Interviewer: What is the target?

Designer: It is a bacterial transcriptional regulator, possibly just one domain of it, and the binder is a nanobody.

Interviewer: The sequences are numbered sequentially along each chain. The target is: MKAIIEVKRRGSVFNPARKQIAEAGRGRTPDYRLSFESARTLFAELTPARLDLLNTLRGLGPSSVYALAKAAGRNYSNVHTDIARLTELGLVDRNEDDTVEVKFNAVEIRMALEQAA

The starting nanobody is: QVQLVESGGGPVEAGGSLRLSCAASGRTLDNYDVAWFRQAPGKEREFLSVLFATPGATSIADSVKGRFTMSRDPAKITVYLQMNGLKPEDTAVYYCAATSRGVYGPSQMEKNMEDWGQGTQVTVSS

Backbone model:
Amino acid sequence: MKAIIEVKRRGSVFNPARKQIAEAGRGRTPDYRLSFESARTLFAELTPARLDLLNTLRGLGPSSVYALAKAAGRNYSNVHTDIARLTELGLVDRNEDDTVEVKFNAVEIRMALEQAA
Amino acid sequence: QVQLVESGGGPVEAGGSLRLSCAASGRTLDNYDVAWFRQAPGKEREFLSVLFATPGATSIADSVKGRFTMSRDPAKITVYLQMNGLKPEDTAVYYCAATSRGVYGPSQMEKNMEDWGQGTQVTVSS
């Protein structure tokens, strides 16, 4: 399962028949699609530090935020804030035992560019 | 907690469009993540889309990408699901749900929803 993070196309027109993406189905795990209205909004939320944190947490598996901060070599309070934000955006899972984890094996950031005039 | 009421369902021909509404009573939805789910007969409830409290952030399931879009009215009382290019397999009961606590990722989205509407039926004929 991948996290596909996109910048929304300006003035998009619905075209239901044109570009079929792989459908969610039996034996396939759907990708998580997160869309932002602009590149500014995207990178305001997904800073380099937060993206690095996702990778560190992926490598650890389910962890407390305290253990994650130690593994990342970062201040606990800042890691706690970053993890809370990533959780609110659906990029981090919080388990019943209060551990956090990343279930994605990849993060892809996509932005379609305008056609040349 | 909020009380959610869905509307806008009904019969529609394949290829047609519907716009579902989810309205809250008692308070606005501006501090809530609001999501749409659906449940077809004999199937598990399926996540479709969420509009995050974070301005400008949304998520949508691959199965409906390009066909379904969420939006919110300017007063932030009503959330919409615009459904285009409807197919018979879109026949289901559609639910809106809301949470103020965060979504907790795609595998936990349904169980983290605090409030649910009663559902509205969408039936797509061939």

Where is the site?

Designer: It spans target strands around Y32 to F36 and D93 to R94, helical residues including E45 and T87 to L89, and nearby loops. Every structure and outcome here is computed, not measured.

Interviewer: Each step changes the parent, the best design so far. What does G105D do in the binder's CDR3?

Designer: It is disfavored by the calculation, so glycine stays. Neither version has a reliable placement on the target, so contacts cannot explain the result.

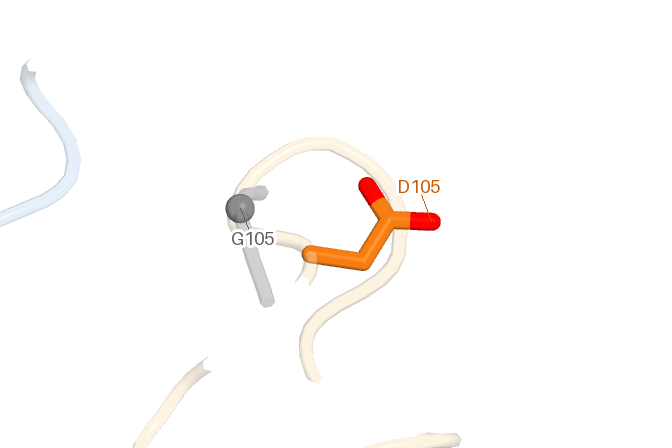
G105D, with the old binder laid onto the new pose and no target residue near enough to draw; close-ups show old side chains gray, new ones orange and target residues blue. These views use one predicted model apiece and draw its polar contacts as dashes; a bond that most other predictions lack is treated as absent in the text.

Interviewer: And Y104F, next door?

Designer: The predicted effect is neutral, and the parent stands. Removing the tyrosine hydroxyl leaves the nanobody's position just as uncertain.

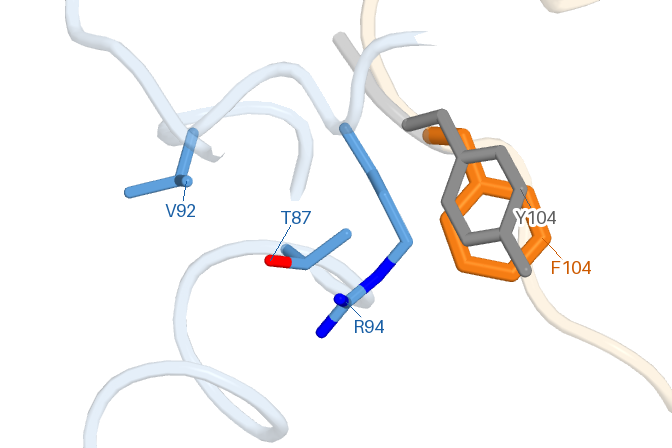
Y104F beside target T87, V92 and R94.

Interviewer: What about Y104H?

Designer: It is predicted to strengthen binding and becomes the parent. A defined pose emerges, with histidine resting against target T87 and R94. Its smaller ring, with polar nitrogens, may suit this partly polar spot better than tyrosine or phenylalanine.

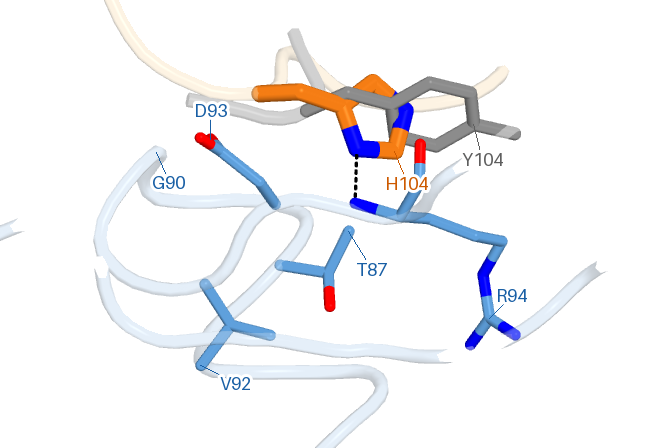
Y104H with target T87, G90, V92, D93 and R94.

Interviewer: How does F52M fare in CDR2?

Designer: The calculation has no preference, so phenylalanine stays. Both side chains lie against target L34 and L89, and the variant adds a contact between binder V103 and target G90. These leucines seem to accept a flexible hydrophobic chain as readily as a ring.

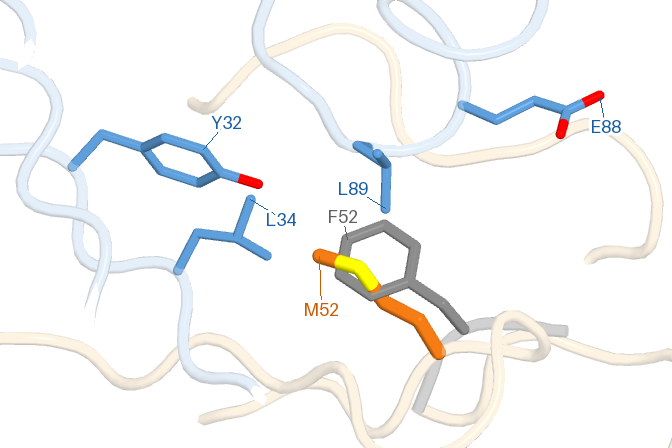
F52M with target Y32, L34, E88 and L89.

Interviewer: Back in CDR3, what happens with G102H?

Designer: Predicted binding is about the same, and the change is not kept. Glycine only grazes target E88, while histidine leans against it, apparently to little benefit.

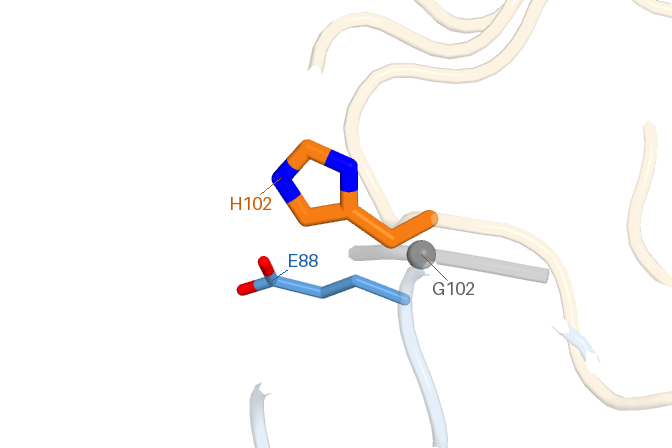
G102H beside target E88.

Interviewer: And D33G, in the binder's CDR1?

Designer: It performs like the parent in silico, so aspartate remains. The faint contact with target E88 disappears, and the backbone of binder G105 gains a hydrogen bond to target D93. The aspartate appears to contribute little directly.

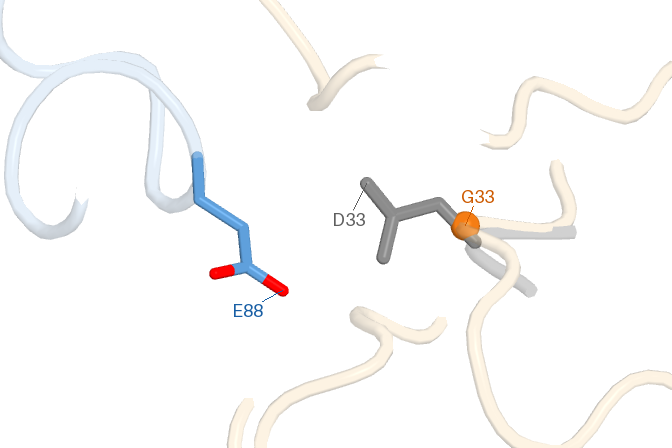
D33G near target E88.

Interviewer: What does T54V do in CDR2?

Designer: Its predicted effect is neutral, and threonine stays. Threonine touches target E45 and L89 and hydrogen-bonds to R85. Valine, similar in shape but lacking the hydroxyl, touches all three without that bond, suggesting that fit matters more here.

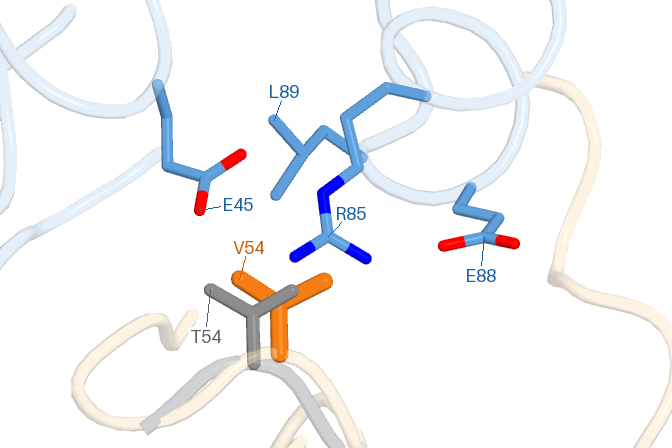
T54V with target E45, R85, E88 and L89.

Interviewer: What about H104P in CDR3?

Designer: It underperforms in silico and is dropped. Histidine's contacts with target T87 and R94 give way to an uncertain pose. Proline restricts the backbone and has no amide hydrogen to donate, either of which could disturb the loop's fit.

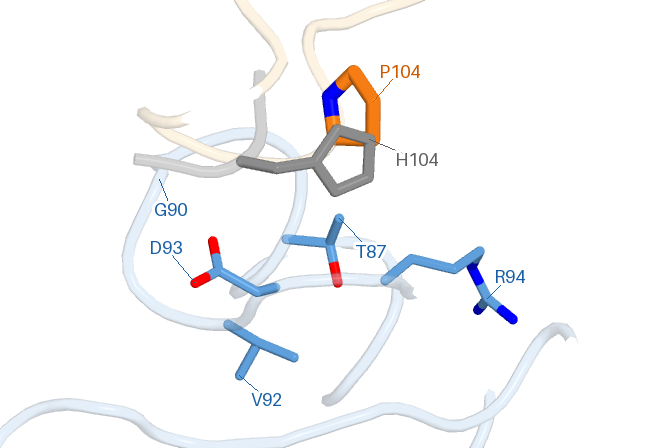
H104P with target T87, G90, V92, D93 and R94.

Interviewer: And F52K in CDR2?

Designer: It is predicted to diminish binding sharply, so phenylalanine stays. The nanobody no longer settles convincingly on the target. Since methionine is tolerated, the likely problem is placing a charge against hydrophobic target L34 and L89.

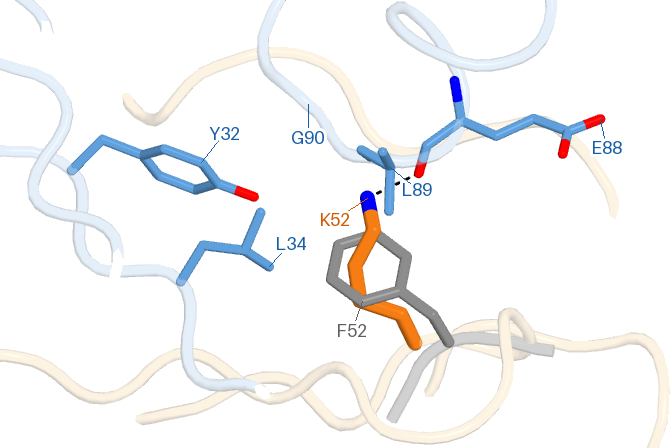
F52K with target Y32, L34, E88, L89 and G90.

Interviewer: How does P106H fare in CDR3?

Designer: It is favored by the calculation and carried forward. Proline touches only target Y32, whereas histidine also reaches M1, G90, K103 and F104. Its side chain and backbone both hydrogen-bond to the backbone of target G90, and its backbone also bonds to D93. Histidine probably fills this space better while supplying donors that proline lacks.

Interviewer: Does anything else shift?

Designer: Binder H104 loses its contact with target T87 but pairs backbones with R94. In the framework, binder D62 now touches target P30 and hydrogen-bonds to the backbone of D31.

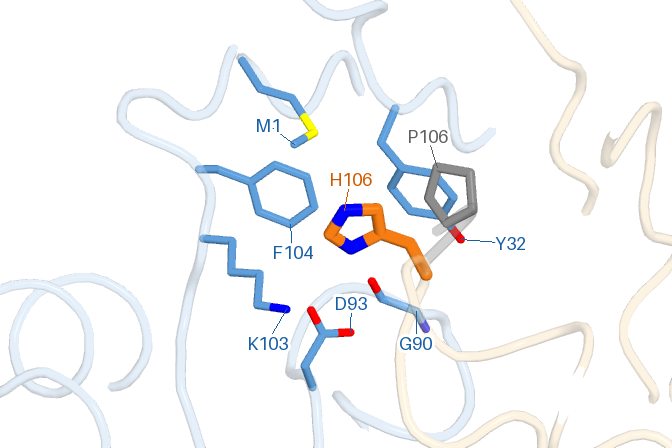
P106H with target M1, Y32, G90, D93, K103 and F104.

Interviewer: What happens with T58N in CDR2?

Designer: The predicted effect is negative, and threonine remains. Both residues pair their backbone with that of target S35, so the contacts do not explain the difference. Asparagine generally favors extended strands less than threonine does, which may matter.

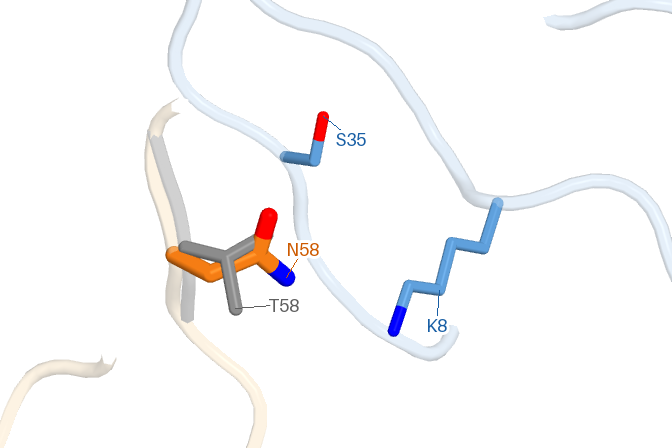
T58N with target K8 and S35.

Interviewer: And K111R in CDR3?

Designer: It leaves predicted binding essentially unchanged, so lysine stays. Both form a salt bridge with target E96, and arginine also lies against it. Either positive side chain seems sufficient.

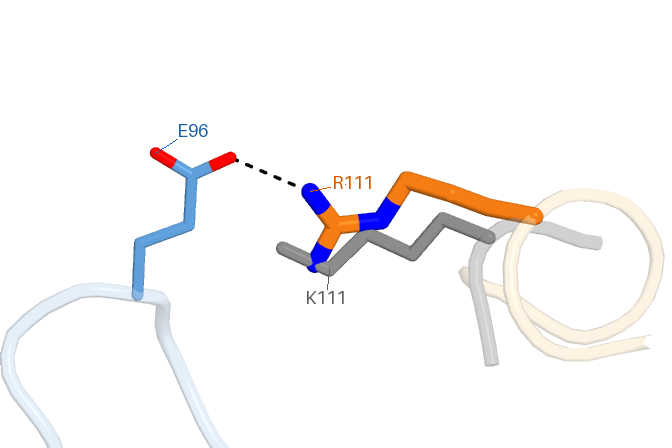
K111R beside target E96.

Interviewer: What about Q108N, in the same loop?

Designer: It is predicted to boost binding and joins the parent. Both amides hydrogen-bond to the backbone of target R94, while binder D62 gains a contact with target R33. The shorter side chain may hold its bond with less freedom to move, though the contacts do not establish the cause.

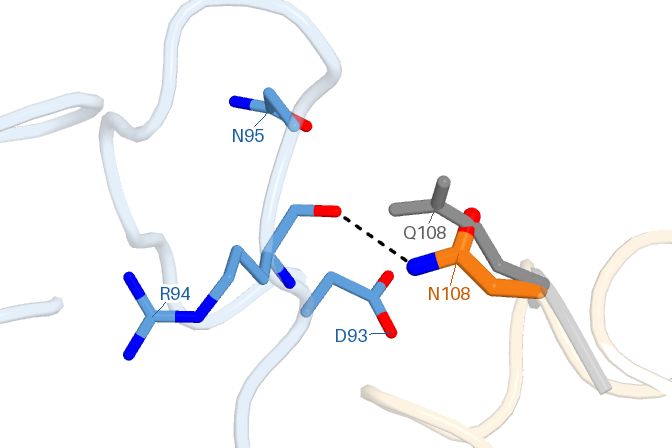
Q108N with target D93, R94 and N95.

Interviewer: What does D33H do in the binder's CDR1?

Designer: The calculation strongly disfavors it, so aspartate stays. Aspartate has no lasting target contact in this parent. Histidine hydrogen-bonds to target E88, which binder V103 now touches too, but binder D62 loses its contact with target R33, and binder M109 with target Y32. Since glycine is tolerated, the added bulk may shift the nanobody at the expense of contacts elsewhere.

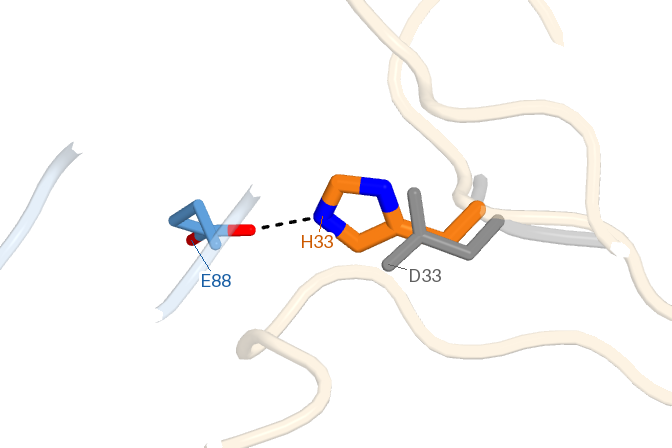
D33H beside target E88.

Interviewer: How does T58M fare in CDR2?

Designer: It is level with the parent in silico and is not adopted. The backbone pairing with target S35 survives. Threonine's contact with target K8 in this parent is lost, as is that of binder M109 with target Y32, so neither seems essential here.

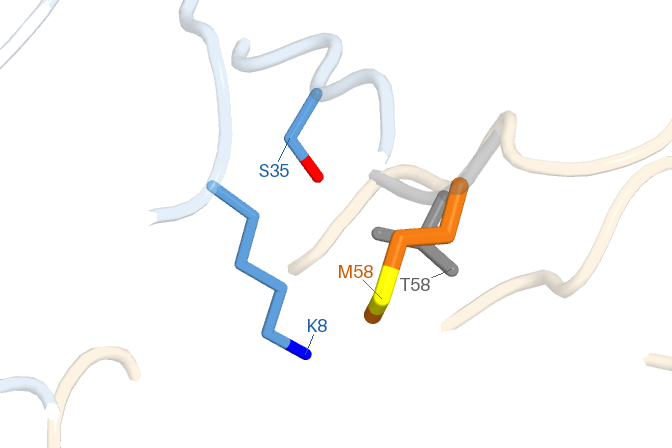
T58M with target K8 and S35.

Interviewer: And T58D?

Designer: It is predicted to weaken binding greatly and is discarded. The contacts with target K8 and S35 give way to an unreliable pose, even though the lysine might seem a natural partner for an acid. Aspartate and asparagine both suit strands less well than threonine and methionine, which could explain the pattern, and the charge may add a further cost.

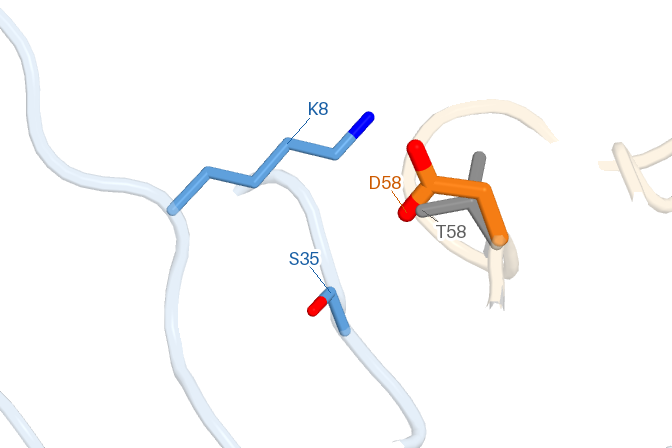
T58D laid onto the earlier design's pose, with target K8 and S35.

Interviewer: What happens with G105L in CDR3?

Designer: The predicted effect is strongly negative, so glycine stays. It forms backbone hydrogen bonds with target T87 and V92, whereas the leucine variant has no dependable placement. With aspartate also disfavored earlier, this close approach probably needs glycine's small size or backbone flexibility.

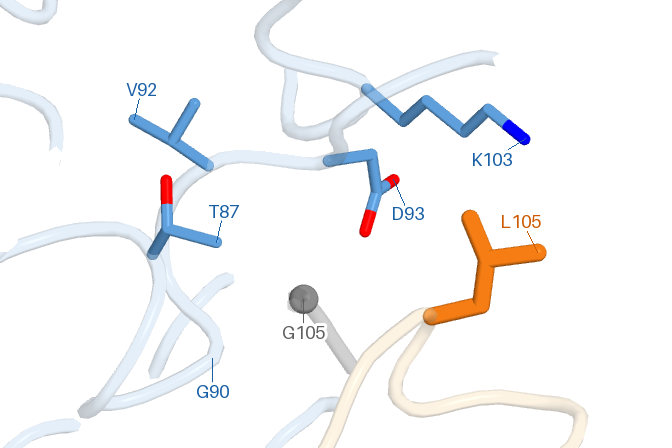
G105L with target T87, G90, V92, D93 and K103.

Interviewer: Which design is best overall?

Designer: The one carrying Y104H, P106H and Q108N, all in CDR3. It far outperforms the start in silico, although its predicted interface is only moderately confident. Its sequence is: QVQLVESGGGPVEAGGSLRLSCAASGRTLDNYDVAWFRQAPGKEREFLSVLFATPGATSIADSVKGRFTMSRDPAKITVYLQMNGLKPEDTAVYYCAATSRGVHGHSNMEKNMEDWGQGTQVTVSS

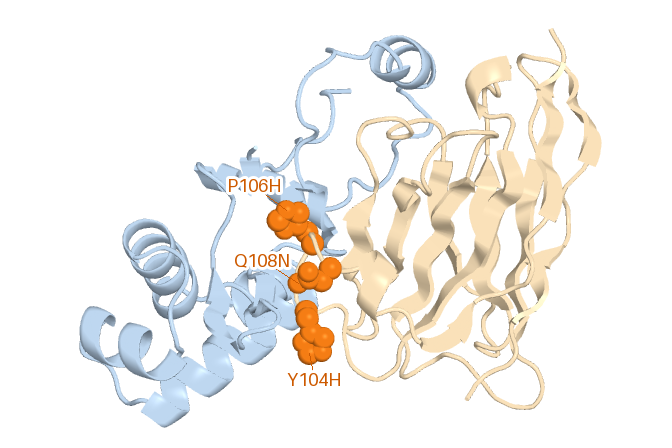
The whole final complex, with the target pale blue, the binder pale orange and side chains that differ from the start as orange spheres.

Interviewer: What does this target want from a binder?

Designer: The predictions favor backbone pairing along two stretches. In one, binder G56, T58 and I60 pair with target E37, S35 and R33, with a framework salt bridge from D62 to target R33. Binder position 58 does best with threonine or methionine. Nearby, binder position 52 needs a hydrophobic side chain for target L34 and L89, and 54 accepts threonine or valine.

In the other, binder H104, G105 and H106 pair with target R94, T87, V92 and G90, while binder S107 hydrogen-bonds to target D93 and K103. Here the predictions favor histidine at binder positions 104 and 106, glycine between them, asparagine at 108, and lysine or arginine at 111 facing target E96.

On the binder, they argue against lysine at 52, asparagine or aspartate at 58, proline at 104, aspartate or leucine at 105, and histidine at 33. Extra contact with target E88 brings no predicted gain in the changes tried.